Designing a minibinder against 5'-deoxynucleotidase

The binder covers a mostly helical surface of 5'-deoxynucleotidase, where nonpolar side chains lie among charged residues and a loop with exposed backbone. It rests two helices on this patch.

Target sequence: MSNSFFAFAFRMKYINRWGLMKNSRYENLTEHSAQTAMIAHCLAVIGNKIYGKSYDPDRIALFALYHDVSELVTGDLPTPVKYYNDDILKSYREIEERAKEQILKKLPDELYDEYFDIINENCSDDEHKIIKAADKLCALIKCIEEVKNGNSEFTKAHESSFHSVENTDLDEVKYFIDNMLPAFYLTLDEL

Starting binder: DNFSFVFVFDDDDDNTEFRVAKMRLAFRLYEAAENGDDEDVREDLADELVEGIKKFKEYLDAL

Modelled complex:
Amino acid sequence: MSNSFFAFAFRMKYINRWGLMKNSRYENLTEHSAQTAMIAHCLAVIGNKIYGKSYDPDRIALFALYHDVSELVTGDLPTPVKYYNDDILKSYREIEERAKEQILKKLPDELYDEYFDIINENCSDDEHKIIKAADKLCALIKCIEEVKNGNSEFTKAHESSFHSVENTDLDEVKYFIDNMLPAFYLTLDEL
Amino acid sequence: DNFSFVFVFDDDDDNTEFRVAKMRLAFRLYEAAENGDDEDVREDLADELVEGIKKFKEYLDAL
């Protein structure tokens, strides 16, 4: 055992997202994870400050930061394929669980318990919803950026990502869409 | 037919083979669904994908 957890996790920067699409600039998994953590933190803060909820935003950000780490082992499946039937979904979730176990074993024994819940995504349903919403917002923002750069490859992805975000039943997401999302359509000089 | 992924640097060629085979089958299933191919074709591809995932789990369990 080489205590290789972070050496392995830092390899997320070599995994490109949206790999079947013509990208103007490839987004790697580390960038995605960092941005998901930033947005998940913000959604939790909005929930508390505006809507009277009781999230722990720092905890949610930490779970979001590591939420895709198992993809180092399993890769990802396109969403329509992952949910094509129950057998695919169940089988895929089983290898994710096994991958998380292997990744945790790369930690020194004395640190293992501190990462167990984070890597296994052992958080509440409400915390999962915030992290998932942040993930969807990140996908939408990627599509906005590509369409802004004139890349029509992302036109339909932009539409479906926007519908996915709109269908999220969270006041925090609506607040983000109304107050923060418009700025992603601006140029640097306009910020 | 052979689809290359941008790889995580690791020391395990079997992870490479799984990710390539999984993505190849996933795209064939995605295309079959988009093209309205016969349900038997789609179900055969889905079953093959499940089998590949289960074989990878056996590999992970042996590590």

Nothing here is measured: structures and effects on binding are all computed. Each step makes its swaps in the parent sequence, the best design up to that point.

Step 1. On the binder's second helix, V50 rests against target D87 and I88, while K54 grazes target S91. Would V50A+K54A make a stronger or a weaker candidate? Prediction: Much weaker, it seems. The binder cannot be placed reliably. Trimming the valine may remove needed packing, though either swap could be responsible.

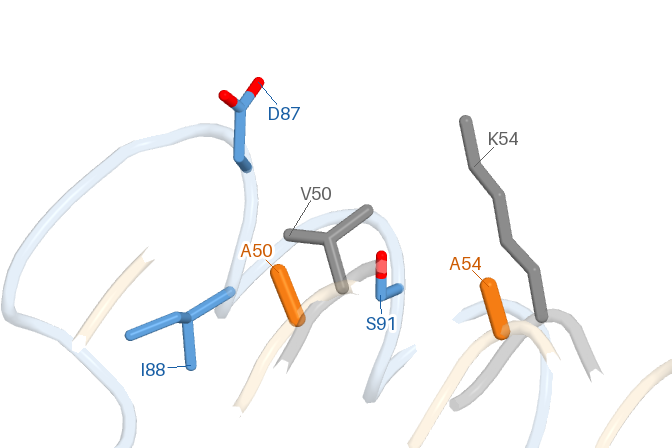
V50A+K54A beside target D87, I88 and S91, with old side chains gray, new ones orange and target residues blue. Dashes in these pictures mark polar contacts in a single prediction; some don't hold up in repeat predictions, and the text doesn't count them.

Step 2. F27, on the binder's first helix, touches target L20, and I53, on the second, meets target S91, Y92 and I95. Hypothetically, would F27A+I53M make binding worse or better? Prediction: Better, and both swaps are carried forward. Alanine still reaches L20, while methionine keeps isoleucine's partners and adds target I88. Its longer, flexible chain may fit this helix face more closely, but neither swap is tested alone.

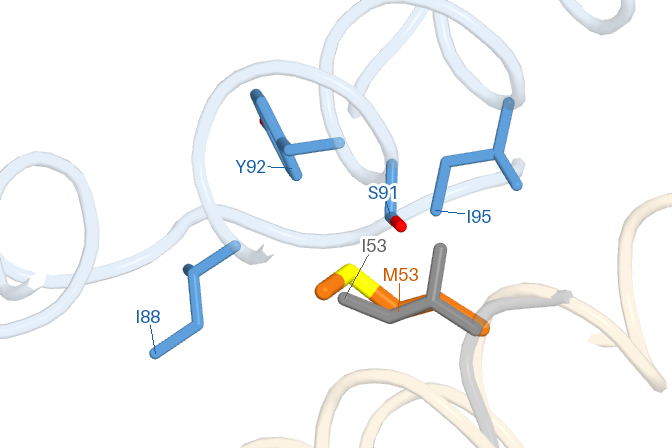
I53M among target I88, S91, Y92 and I95.

Step 3. Binder R19 hydrogen-bonds to the backbone of target L72 and lies along L72 to G75; binder M53 spans target I88, S91, Y92 and I95. Is R19V+M53I an improvement on the parent sequence? Prediction: No, a large setback. Valine only brushes target V73, isoleucine misses I88 and Y92, and the binder shifts, breaking its K22 bond to target D76. Lost backbone anchoring probably contributes.

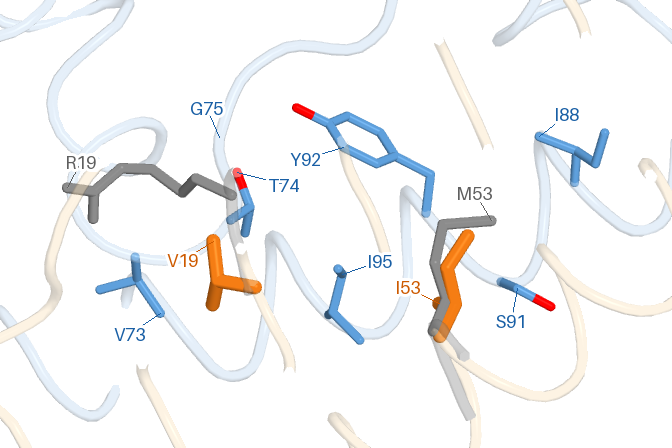
R19V+M53I near target V73, T74, I88 and I95.

Step 4. Binder R42 hydrogen-bonds to target Y84, and binder D61 forms a salt bridge with target R98. Is R42M+D61Y affinity-enhancing, affinity-reducing or affinity-neutral? Prediction: Strongly affinity-reducing. Both new side chains touch the same partners, but the polar bonds vanish and the binder moves. Packing alone appears a poor substitute.

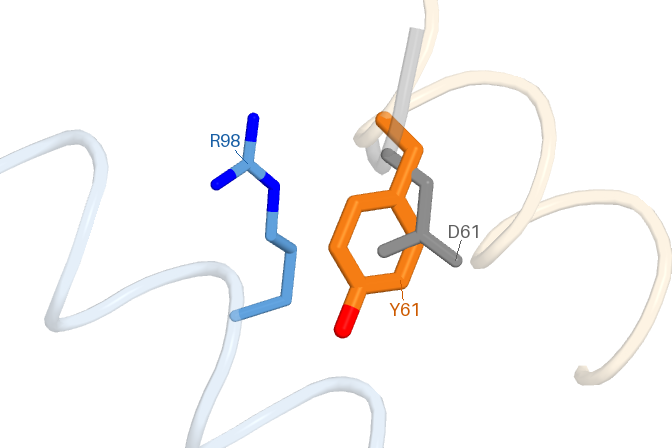
D61Y beside target R98.

Step 5. Neither V8, in a binder loop, nor D11, on the first helix, touches the target consistently. Would V8R+D11E be a stronger or a weaker candidate? Prediction: Stronger, it seems, and both swaps join the parent sequence. The arginine finds no lasting partner and the glutamate only skims target K106. Charge attraction may help, but the contacts do not explain the gain.

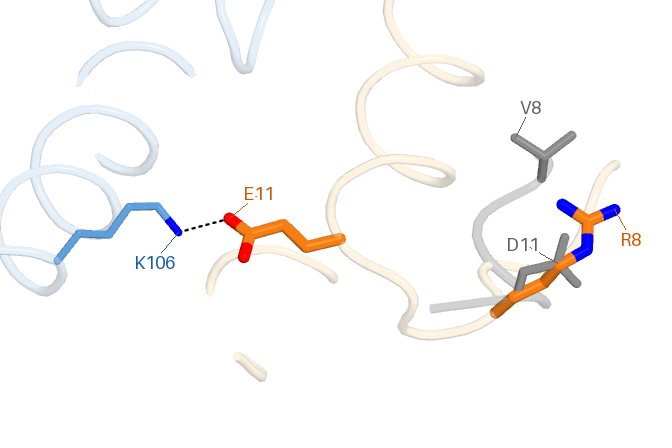
V8R+D11E with target K106, the old binder overlaid on the new pose.

Step 6. Binder R42 bonds to target Y84, while binder K57 lies against target E94 and the similarly positive R98. Would R42K+K57F make binding worse or better? Prediction: Far worse. Phenylalanine removes the charge repulsion and adds target I95, but lysine hardly reaches Y84. The lost hydrogen bond may outweigh any benefit.

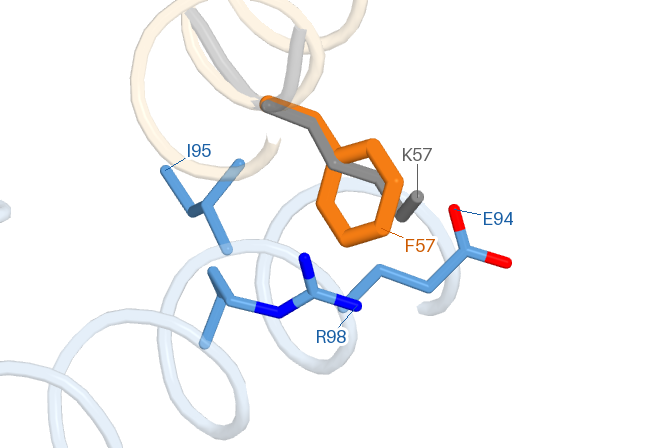
K57F against target E94, I95 and R98.

Step 7. Binder M23 sits against target L20 and P78, and the binder's terminal L63 against target Q102. Does M23Y+L63F improve on the parent sequence? Prediction: No, it falls far behind. Tyrosine loses P78, phenylalanine makes only glancing contact, and the binder shifts, pulling its N15 and F18 off their partners. Rigid rings may fit these sites poorly.

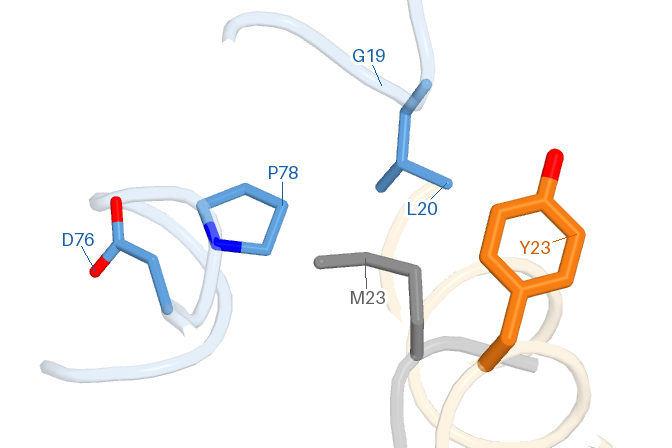
M23Y near target L20, D76 and P78.

Step 8. Binder F9, in a loop, has no regular target partner, whereas F56 covers target V73 and I95. How would you categorise the effect of F9V+F56Y on affinity? Prediction: Affinity-reducing. Tyrosine retains V73 but loses I95. Its hydroxyl may be unwelcome in this nonpolar spot, although the valine, still off the interface, could affect the binder's fold.

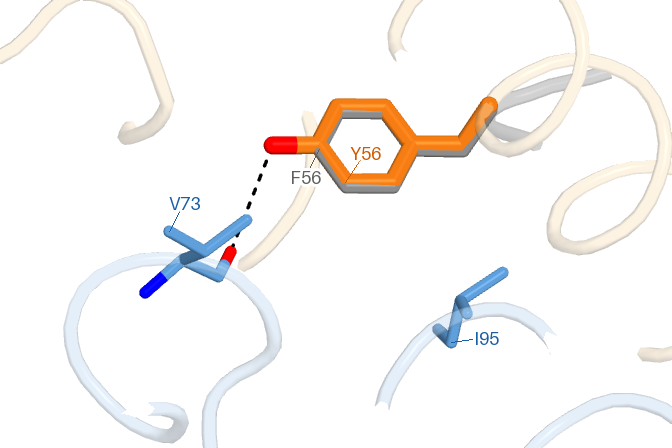
F56Y beside target V73 and I95.

Step 9. Binder A27 touches target L20, and binder M53 reaches from target I88 to I95. Would A27W+M53I bind more strongly or more weakly? Prediction: Much more weakly, it seems. Tryptophan gains no new partner, isoleucine gives up I88, and binder R19 loses packing against target L72 and V73. As step 2 suggests, a small residue at 27 with methionine at 53 seems the better pairing.

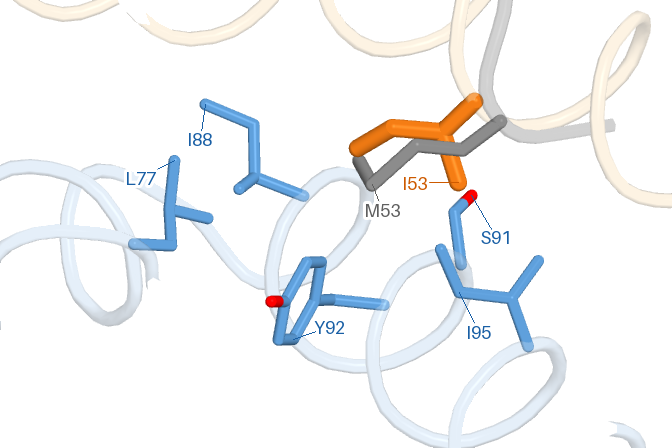
M53I among target I88, S91, Y92 and I95.

Step 10. Binder A26 touches target V81; binder L60 nestles against target V73 and R98, with a backbone hydrogen bond to Q102. Hypothetically, would A26V+L60K worsen or improve binding? Prediction: Worsen it greatly. Valine adds target P78, but lysine leaves V73 and the backbone bond moves to R98. A charged side chain probably suits this hydrophobic contact badly.

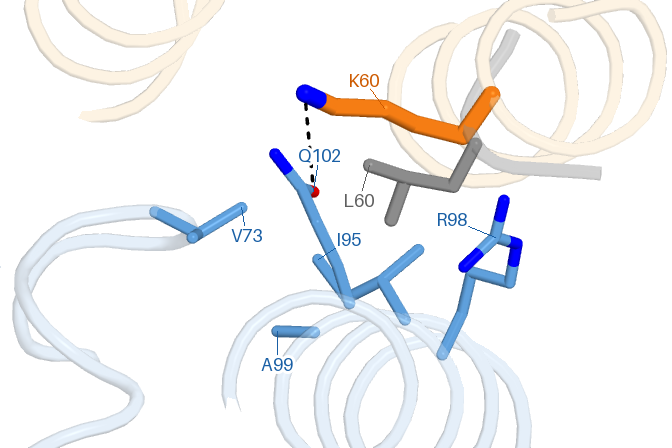
L60K near target V73, R98 and Q102.

Step 11. Binder D1 makes no stable target contact, and N15 leans on target V73. Is D1G+N15Q an improvement? Prediction: No, a step backward. Glutamine still touches V73, glycine stays clear, and binder Y30 picks up target L20. These contacts leave the decline unexplained.

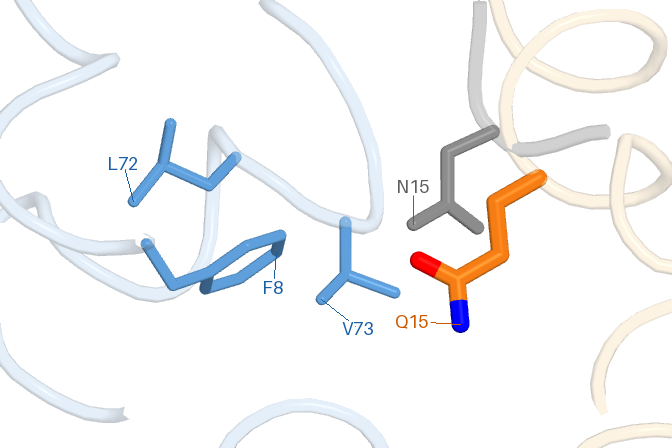
N15Q near target F8, L72 and V73.

Step 12. Binder R19 holds the backbone of target L72, and binder L63 touches target Q102. Does R19V+L63Q enhance affinity, reduce it or leave it unchanged? Prediction: It reduces it. Valine keeps only target T74, glutamine scarcely meets Q102, and the binder slips. Both R19V variants lose ground, plausibly because valine lacks arginine's reach and side-chain hydrogen bonding.

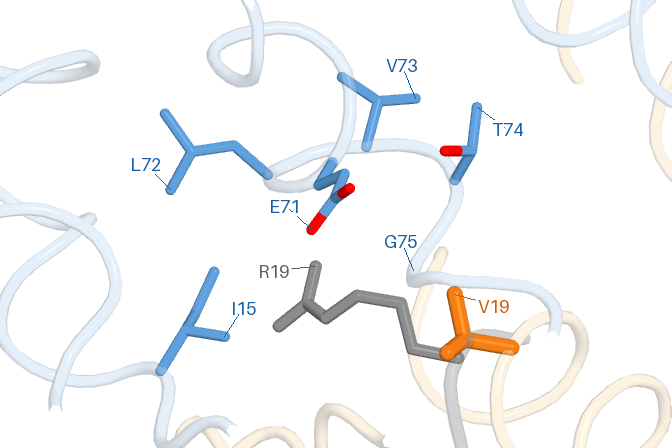
R19V beside target L72, V73, T74 and G75.

Step 13. Binder N15 contacts target V73, and binder V50 contacts target D87 and I88. Would N15M+V50W be a stronger or a weaker candidate? Prediction: Far weaker, it seems. Methionine keeps V73, tryptophan trades I88 for a hydrogen bond to target S91, and binder F18 and R19 lose some packing. Taken with step 1, this hints that position 50 prefers a medium-sized side chain.

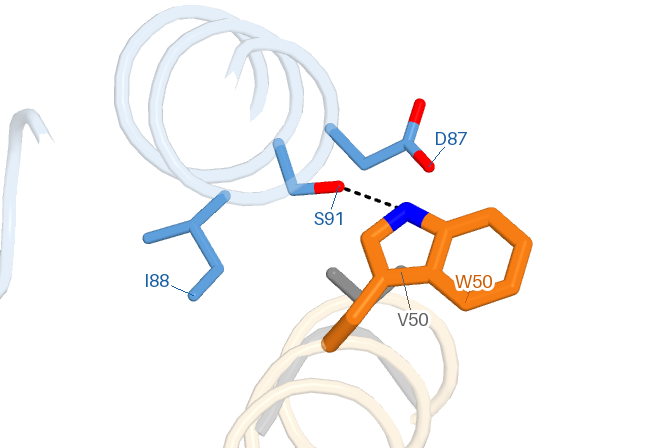
V50W against target D87, I88 and S91.

Step 14. Binder R42 bonds to target Y84, and binder L60 engages target V73, R98 and Q102. Would R42K+L60F leave binding worse or better? Prediction: Much worse. Lysine touches Y84 without bonding, phenylalanine loses R98 and the backbone bond to Q102, and the binder is displaced. Either missing hydrogen bond could matter.

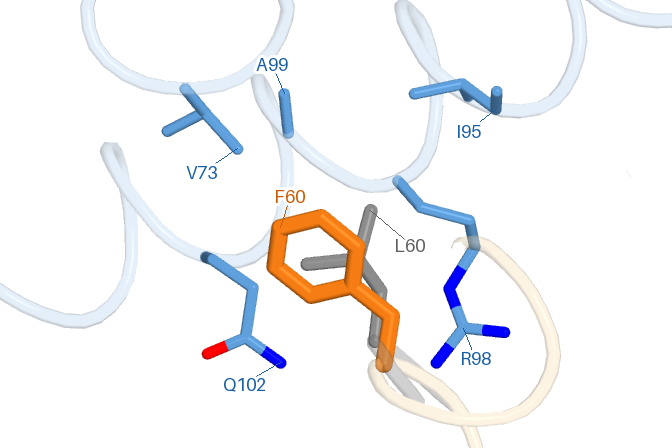
L60F near target V73, R98 and Q102.

Step 15. Binder L29 presses on target Y84, and binder D61 pairs with target R98. Is L29V+D61W an advance on the parent sequence? Prediction: No, a major loss. No dependable binding arrangement emerges. Tryptophan cannot form the salt bridge, and valine may be too short to support Y84.

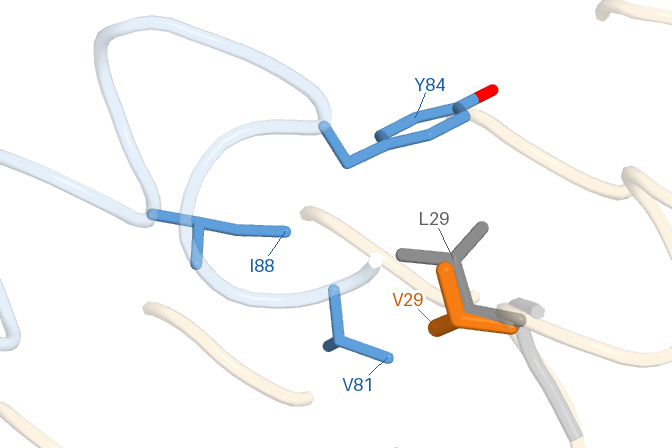
L29V near target V81, Y84 and I88.

Step 16. Binder M23 bridges target L20 and P78, while binder D61 offsets the charge of target R98. Is M23I+D61W affinity-enhancing, affinity-reducing or affinity-neutral? Prediction: Sharply affinity-reducing. The binder's position is again too uncertain to read contacts. Every variant lacking D61 fares badly, which points to the salt bridge, though branched isoleucine may also fit poorly.

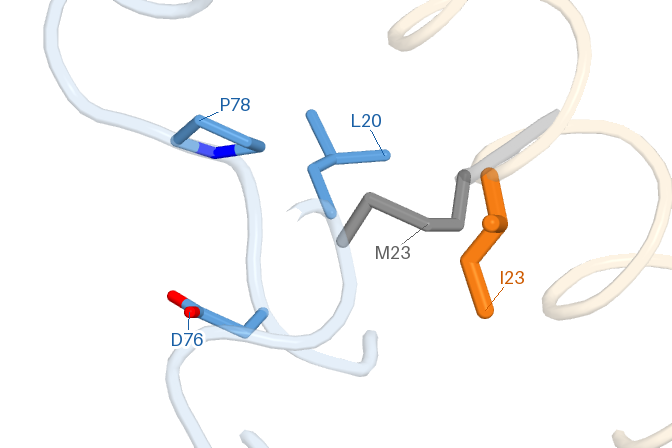
M23I near target L20, D76 and P78.

The best design comes from step 5. It carries V8R+D11E+F27A+I53M and is predicted to be far better than the start, with a confidently modelled interface.

Final binder: DNFSFVFRFDEDDDNTEFRVAKMRLAARLYEAAENGDDEDVREDLADELVEGMKKFKEYLDAL

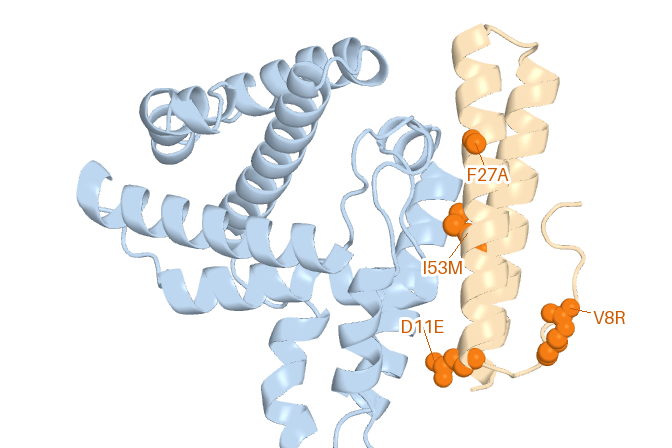
The final complex, with the target pale blue, the binder pale orange and side chains changed from the start as orange spheres.

What does this target want from a binder? The predictions favor a closely fitted nonpolar core: binder M53 and V50 on target I88, binder F18 and F56 on target I95, and binder L60 on target V73. Near target L20, they favor flexible methionine at binder position 23 and small alanine at 27. Around this core they favor polar anchors: binder R19 and K22 to the target backbone, R42 to target Y84, and D61 to target R98. Binder R8 and E11 are favored together, for unclear reasons.

Since the swaps come in pairs, each single-position preference is an inference. Overall, the predictions argue against shortening the arginine anchors, replacing the salt bridge with an aromatic ring, adding polarity at 56 or 60, and placing bulky rings at 23, 27, 50 or 60.